# Nanobody changes against a Micrococcaceae DNA primase/nucleoside triphosphatase C-terminal domain-containing protein

Target sequence: MTMSDYSRFISDCIAADAGEDHGLTDDELYGVYISWCALRRQIPEPCKAFWAAMAKLGFDERRRINRRYVRPGLRMTGPAAVDYILASRASLA

Starting nanobody, numbered sequentially along its chain: QVQLVESGGGLVRTGGSLRLSCAASGSSSTIPRAKWYRQAPGLQREWIATIYGNGFARYASSVEGRFTGSRENEETVYLYLNNLEPEDTAVYYCEVSLLGRSETYWGQGTQVTVSS

Backbone model:
């Protein structure tokens, strides 16, 4: 997967939020990436490669909010976000 | 050994435009993420924009629609200030992350003055 593919992932799946009092956790960002790959019938890259790509794009900023680390001011969007949310509800613990 | 230089500030009339520049120099000067702040006299420093490596950007509501962030390359980031008002008068700062480094780096600041 190229850096231009990762940029496409961001364009398809990530949007700015009005506030900085929440954001995306590691699990949420990687999870929506997995959903995006599934919808495109692509094999996702390993976690380490994914995070190296996110750092190159500047999406490695993390802020502790309510004892959780999040990327502030970001939310998930698009068909992959819907798929992720549905899959998360289906795996109730 | 990393230096950030802001430039492009100056005196401009209400309604005018400026382009601010934030350039990294030194070893390993790739900027994955740049943030712009401003500080008016007597006020706290205010976040105004974040520009990511792919060109995605976030803006404070006070400047959204008037200010636009962009990149020239991996080492230089711009902030276009349009439709300037006297209330935009401030020293503008960039804060950047650099690829392969854990700390962030600040520029020296560039003065923007908007006259009526």
């Amino acid at each position: 997967m190229t850096m231009s593919d990762y940029s496409r992932f961001i364009s398809d799946c990530i949007a700015a939020d009005a506030g900085e009092d929440h954001g995306l956790t590691d699990d949420e960002l990687y999870g929506v990436y997995i959903s995006w790959c599934a919808l495109r019938r692509q094999i996702p890259e390993p976690c380490k490669a994914f995070w190296a790509a996110m750092a190159k794009l500047g999406f490695d900023e993390r802020r502790r909010i309510n004892r959780r680390y999040v990327r502030p001011g970001l939310r998930m969007t698009g068909p992959a976000a819907v798929d992720y949310i549905l899959a998360s509800r289906a795996s109730l613990a | 050994q990393v230096q950030l230089v802001e430039s492009g500030g100056g005196l401009v009339r209400t309604g005018g435009s400026l382009r601010l520049s934030c350039a990294a120099s030194g070893s390993s000067s790739t900027i994955p993420r740049a943030k712009w702040y401003r500080q008016a006299p007597g006020l706290q420093r205010e976040w105004i924009a974040t520009i990511y490596g792919n060109g995605f950007a976030r803006y404070a509501s006070s400047v959204e629609g008037r200010f636009t962030g962009s990149r020239e390359n991996e080492e230089t980031v711009y902030l276009y200030l349009n439709n300037l008002e006297p209330e935009d008068t401030a020293v503008y700062y960039c804060e950047v992350s650099l690829l392969g480094r854990s700390e962030t780096y600040w520029g020296q600041g560039t003065q923007v003055t908007v006259s009526s």

All structures and shifts in binding described here were predicted, not measured.

## CDR2 and CDR1 around target Gly58 and Phe59

The first variant had phenylalanine in place of Tyr52, a CDR2 residue that lay against target Gly58 and Phe59. It was predicted to be harmless, and the starting sequence remained the working design. Both contacts persisted, suggesting that the hydroxyl contributed little.

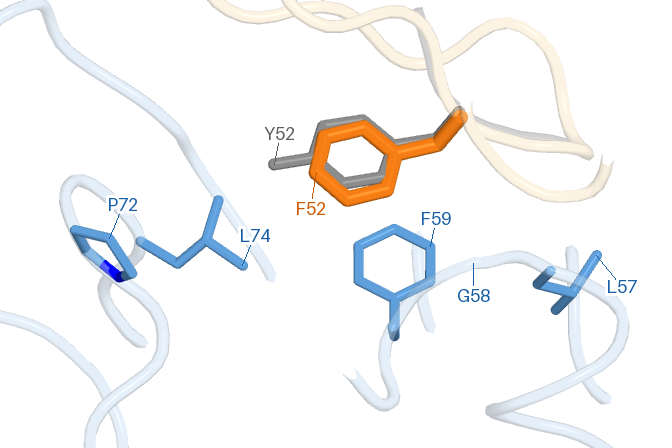
Phenylalanine (orange) in place of Tyr52 (gray), with target residues including Gly58 and Phe59 in blue. Each close-up shows one of several predicted models, with close polar atoms joined by dashes; a bond that most other predictions lack is treated as absent in the text.

Histidine in place of Tyr52 put a smaller, polar ring at the same spot. It came out level in the prediction and was not kept. Histidine touched target Phe59 and hydrogen-bonded to the target's Gly58 backbone, while binder Arg33 lost its bond there and its salt bridge to target Glu61. Gains and losses may have cancelled.

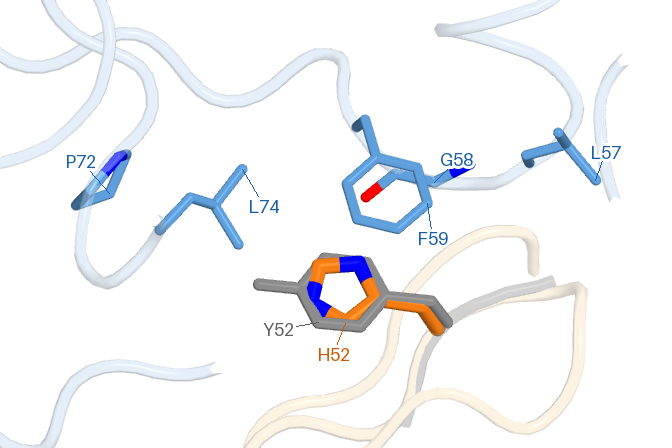
Histidine in place of Tyr52, with target Gly58 and Phe59.

One variant combined tyrosine in place of Asn54, which grazed target Ser7, Ile10, Leu57 and Phe59, with leucine in place of Phe56, which covered target Ala15, Ala16, Phe59 and Leu74. The pair underperformed in silico. Tyrosine met target Ser7 and Leu57, and leucine retained target Ala16 and Phe59. This variant alone could not separate their effects.

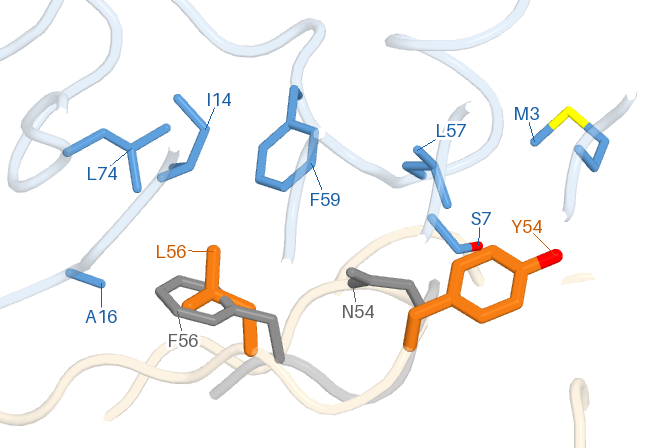
Tyrosine in place of Asn54 and leucine in place of Phe56, with target Ser7, Ala16, Leu57 and Phe59.

In CDR1, aspartate in place of Pro32 accompanied leucine in place of Arg33. The proline had skimmed target residues 55–58, while the arginine had bonded to the target's Gly58 backbone and formed salt bridges with its Asp60 and Glu61. The variant was computed to be strongly unfavorable. No reliable pose emerged, plausibly because a positive charge was removed and a negative one added near an acidic patch.

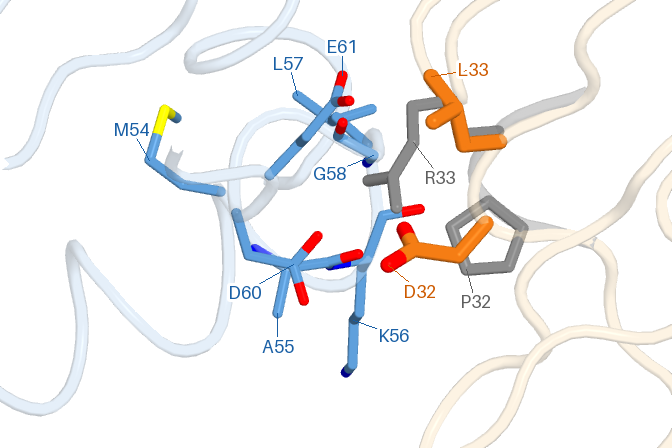
Aspartate in place of Pro32 and leucine in place of Arg33, overlaid on the earlier pose, with target Gly58, Asp60 and Glu61.

Tyrosine in place of the loosely contacting Asn54 was then tried alone. It came out behind in the prediction. The ring again reached target Ser7 and Leu57, but may have been too bulky to sit comfortably against these helical residues.

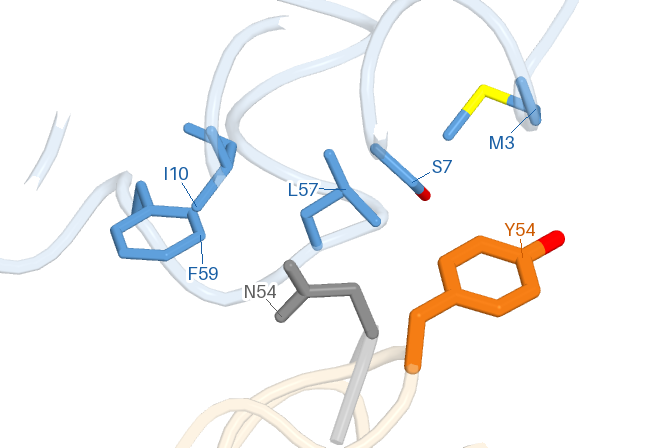
Tyrosine in place of Asn54, with target Ser7 and Leu57.

Leucine in place of Phe56, on the hydrophobic patch around target Phe59, was also tried alone. It was predicted to be helpful and entered the working design. Leucine touched only target Ala16 and Phe59, but binder Tyr52 gained target Leu74, and binder Asn54 gained target Ile10 and Phe59. The smaller side chain probably let its neighbors settle closer.

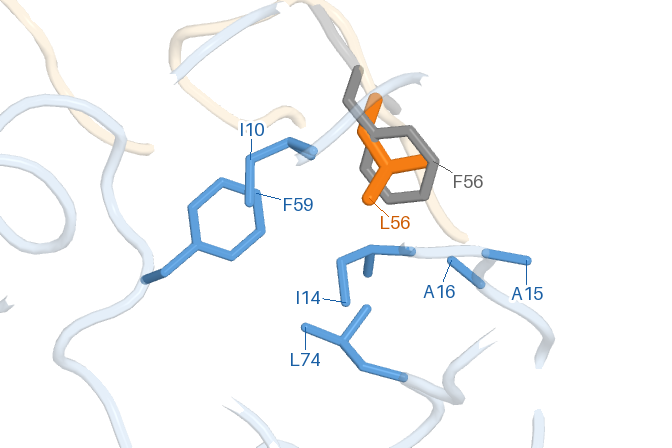
Leucine in place of Phe56, with target Ala16, Phe59 and Leu74.

Serine in place of Tyr52 removed a ring that now rested on target Gly58, Phe59 and Leu74. This variant was far less likely to bind, by the model, and could not be placed with confidence. Since phenylalanine and histidine were tolerated, the position seemed to need a ring's packing surface.

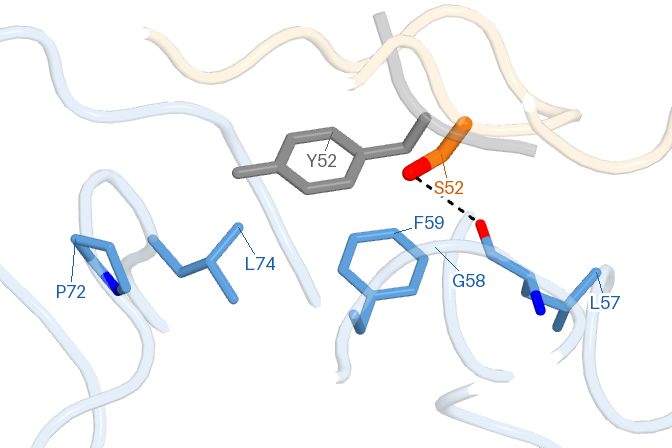
Serine in place of Tyr52, with target Gly58, Phe59 and Leu74.

## CDR2 along target residues 16–20, and the helix at target Lys56

Tyrosine in place of Arg58 was paired with aspartate in place of Leu99, a CDR3 residue touching target Lys56. The arginine had hydrogen-bonded to the target backbone at Asp17, Gly19 and Pro72 and formed a salt bridge with target Glu20. The pair fell far behind in the prediction and gave no dependable pose. Losing the arginine's network was a likely cause, though neither change was isolated.

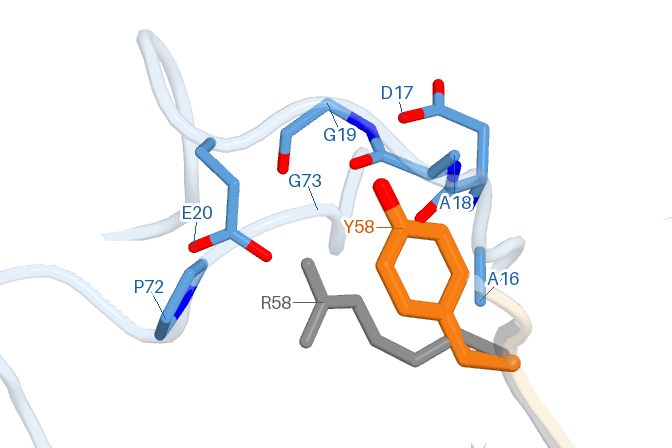
Tyrosine in place of Arg58, overlaid on the earlier pose, with target Asp17, Gly19, Glu20 and Pro72.

Valine in place of Ala57 enlarged a residue that only brushed target Ala16. It outperformed the working design in silico and was carried forward. Valine stayed just as peripheral, but binder Arg58 gained a hydrogen bond to the target's Ala18 backbone. The β-branched residue may have steadied this stretch of CDR2.

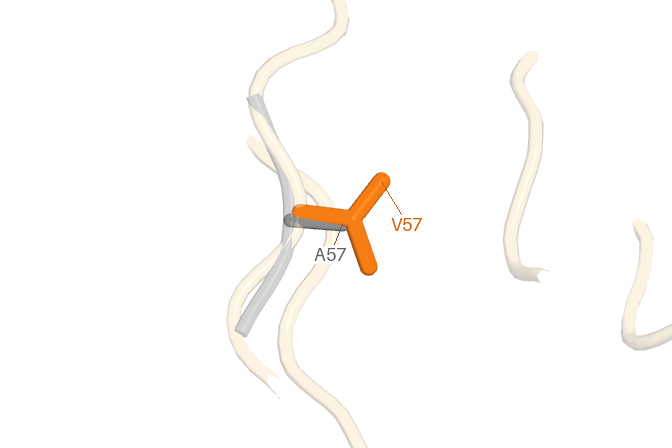
Valine in place of Ala57, with no target residue close enough to draw.

Isoleucine in place of Gly53 added a side chain where the binder's backbone hydrogen-bonded to that of target Leu57. It was predicted to be very harmful. Packing replaced that bond, and binder Asn54 lost its contacts with target Ser7 and Ile10, suggesting that the bulk displaced the loop.

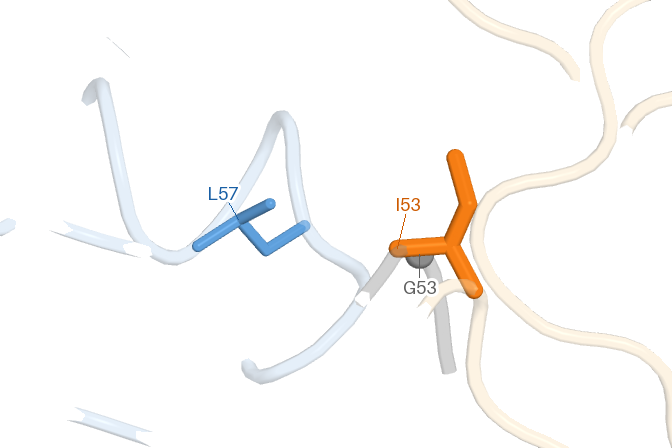
Isoleucine in place of Gly53, with target Leu57.

Isoleucine in place of Leu56 reshaped the side chain lying on target Ala16 and Phe59. The variant underperformed by a wide margin in silico. Isoleucine left both residues and touched target Ile10 instead, so branching next to the backbone apparently fitted this patch poorly.

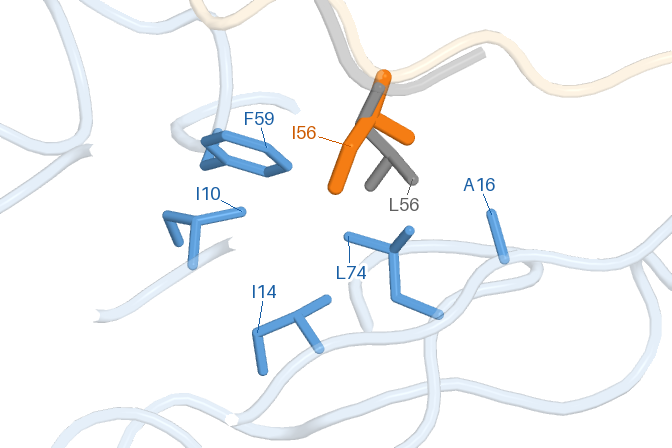
Isoleucine in place of Leu56, with target Ile10, Ala16 and Phe59.

Lysine in place of Arg58 kept the charge of a residue then bonded to the target backbone at Asp17, Ala18, Gly19 and Pro72. It was computed to be strongly unfavorable. Lysine formed a salt bridge with target Glu20, but of those backbone bonds only the one to Pro72 survived. Its amine presumably could not match the guanidinium group's spread of donors.

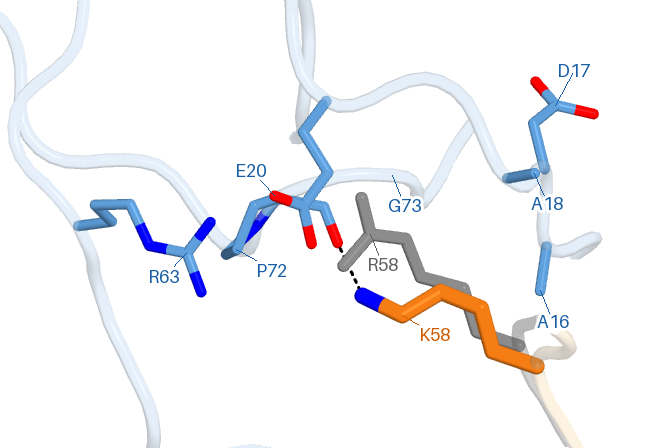
Lysine in place of Arg58, with target Asp17, Ala18, Glu20 and Pro72.

Leucine in place of Pro32 altered a CDR1 residue that by now leaned on target Lys56. It came out behind in the prediction. Leucine kept that contact but binder Leu99 lost it, perhaps through crowding or a shift in loop shape.

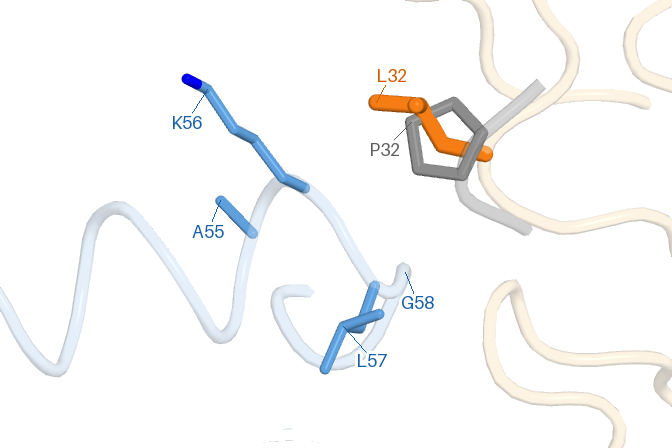
Leucine in place of Pro32, with target Lys56.

Serine in place of Arg58 shortened the side chain that bonded to the target's loop backbones. It was predicted to be harmful, though less so than lysine. Serine touched only target Ala16, while binder Lys35 formed a salt bridge with target Glu20 and binder Trp47 met target Gly19 and Glu20. These contacts may have partly offset the lost bonds.

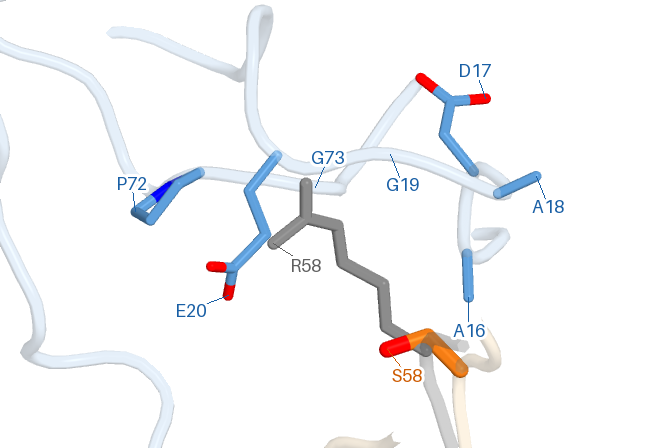
Serine in place of Arg58, with target Ala16, Gly19 and Glu20.

## CDR2 and CDR3 against the target helices

Tryptophan in place of Asn54 brought a large ring to a position contacting target Ser7, Ile10 and Phe59. The variant was much less likely to bind, by the model. Tryptophan spread over target Ser7, Ile10, Ser11 and Leu57, while binder Arg58 stopped packing against target Pro72. As with tyrosine, bulk here probably disturbed how CDR2 sat.

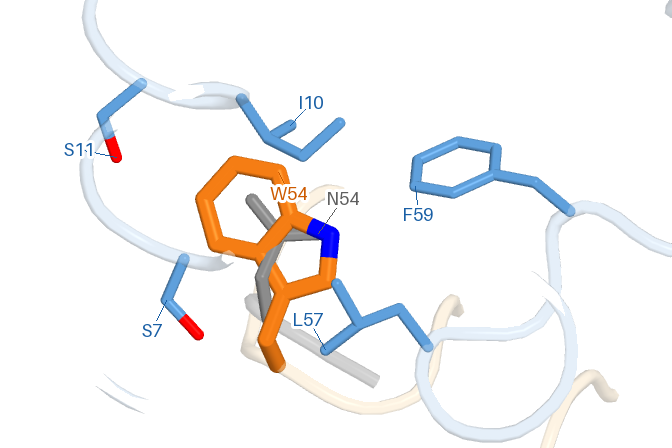
Tryptophan in place of Asn54, with target Ser7, Ile10, Ser11 and Leu57.

Serine in place of Leu99 trimmed the CDR3 side chain beside target Lys56. It was computed to be neutral and was not adopted. Serine made no lasting target contact, implying that the leucine's packing was worth little.

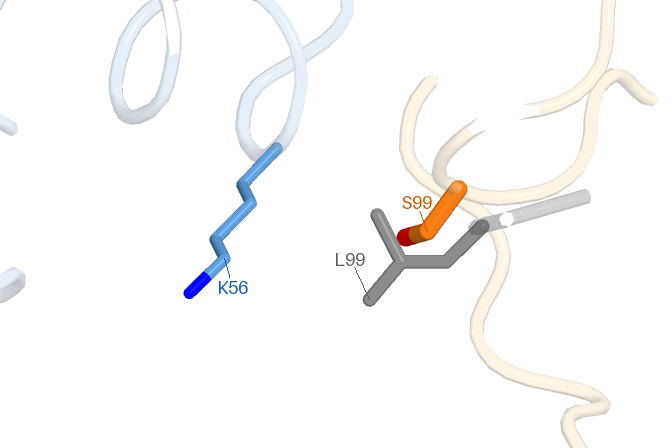
Serine in place of Leu99, with target Lys56.

Glycine in place of Asn54 came with glutamate in place of Leu99. The asparagine had touched target Ser7, Ile10 and Phe59, and the leucine target Lys56. The pair came out ahead in the prediction, and both changes joined the working design. Glycine made only glancing contact, glutamate lay against target Lys56, and binder Leu56 gained target Ile14, Ala15 and Leu74. Glycine may have let CDR2 sit deeper, and glutamate may have complemented the lysine's charge, but neither could be credited alone.

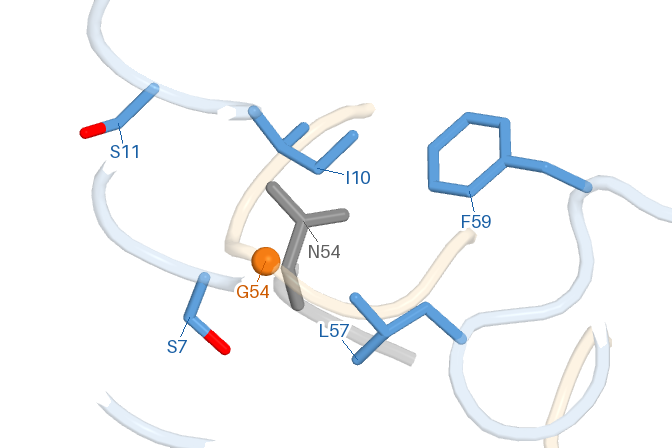
Glycine in place of Asn54, with target Ser7, Ile10 and Leu57.

## The target's acidic loop and the edge of CDR2

Phenylalanine in place of Arg33 replaced the binder's partner for target Gly58, Asp60 and Glu61. It underperformed heavily in silico. The ring lay along target Lys56, Leu57 and Gly58, and binder Tyr52 and Leu56 both lost target Leu74. Nonpolar packing apparently could not replace the salt bridges and hydrogen bond.

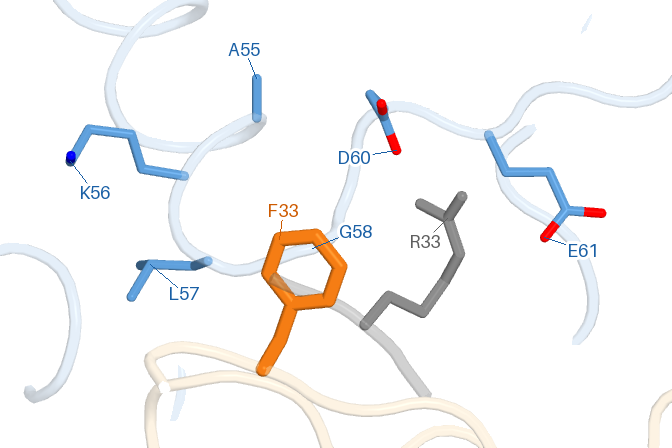
Phenylalanine in place of Arg33, with target Gly58, Asp60 and Glu61.

Isoleucine in place of Tyr59 changed a residue in faint contact with target Asp17 and Ala18. It was computed to be unfavorable. Isoleucine hardly reached the target, and binder Arg58 lost its bond to the target's Ala18 backbone, which suggested an indirect effect through that neighbor.

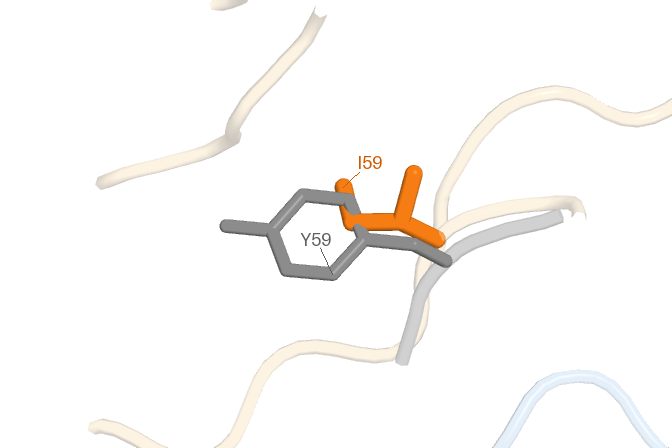
Isoleucine in place of Tyr59, with no target residue close enough to draw.

## The whole interface

The best design carried glycine in place of Asn54, leucine in place of Phe56, valine in place of Ala57 and glutamate in place of Leu99. It came out far ahead of the start in the prediction, with a confidently modelled interface.

Final sequence: QVQLVESGGGLVRTGGSLRLSCAASGSSSTIPRAKWYRQAPGLQREWIATIYGGGLVRYASSVEGRFTGSRENEETVYLYLNNLEPEDTAVYYCEVSLEGRSETYWGQGTQVTVSS

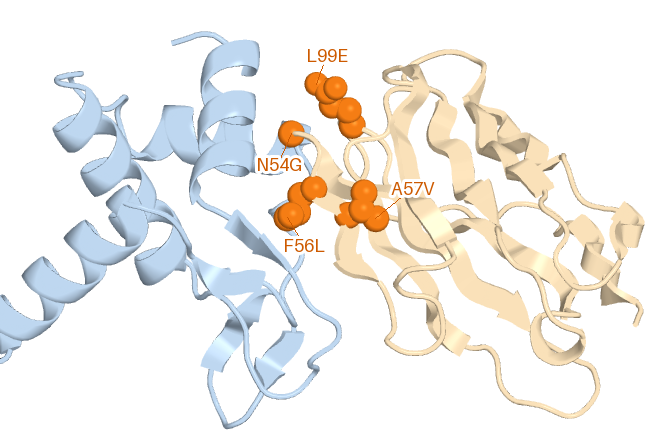
The final complex, with the target pale blue, the binder pale orange and side chains that differ from the start as orange spheres.

The predictions favored a binder with two arginines flanking a compact hydrophobic center. Binder Arg33 paired with target Asp60 and Glu61, joined at Glu61 by binder Lys35. Binder Arg58 bonded to the target backbone at residues 17–19 and Pro72 and paired with target Glu20, a role that positive charge alone did not fill.

Around target Phe59 and Leu74, the model preferred a ring at binder position 52 and leucine at 56, with glycine at 53 for the backbone bond to target Leu57. It also favored valine at binder position 57, and glycine at 54 together with glutamate at 99. It disfavored replacing either arginine, adding bulk at binder positions 53 or 54, serine at 52, leucine at 32, and isoleucine at 56 or 59.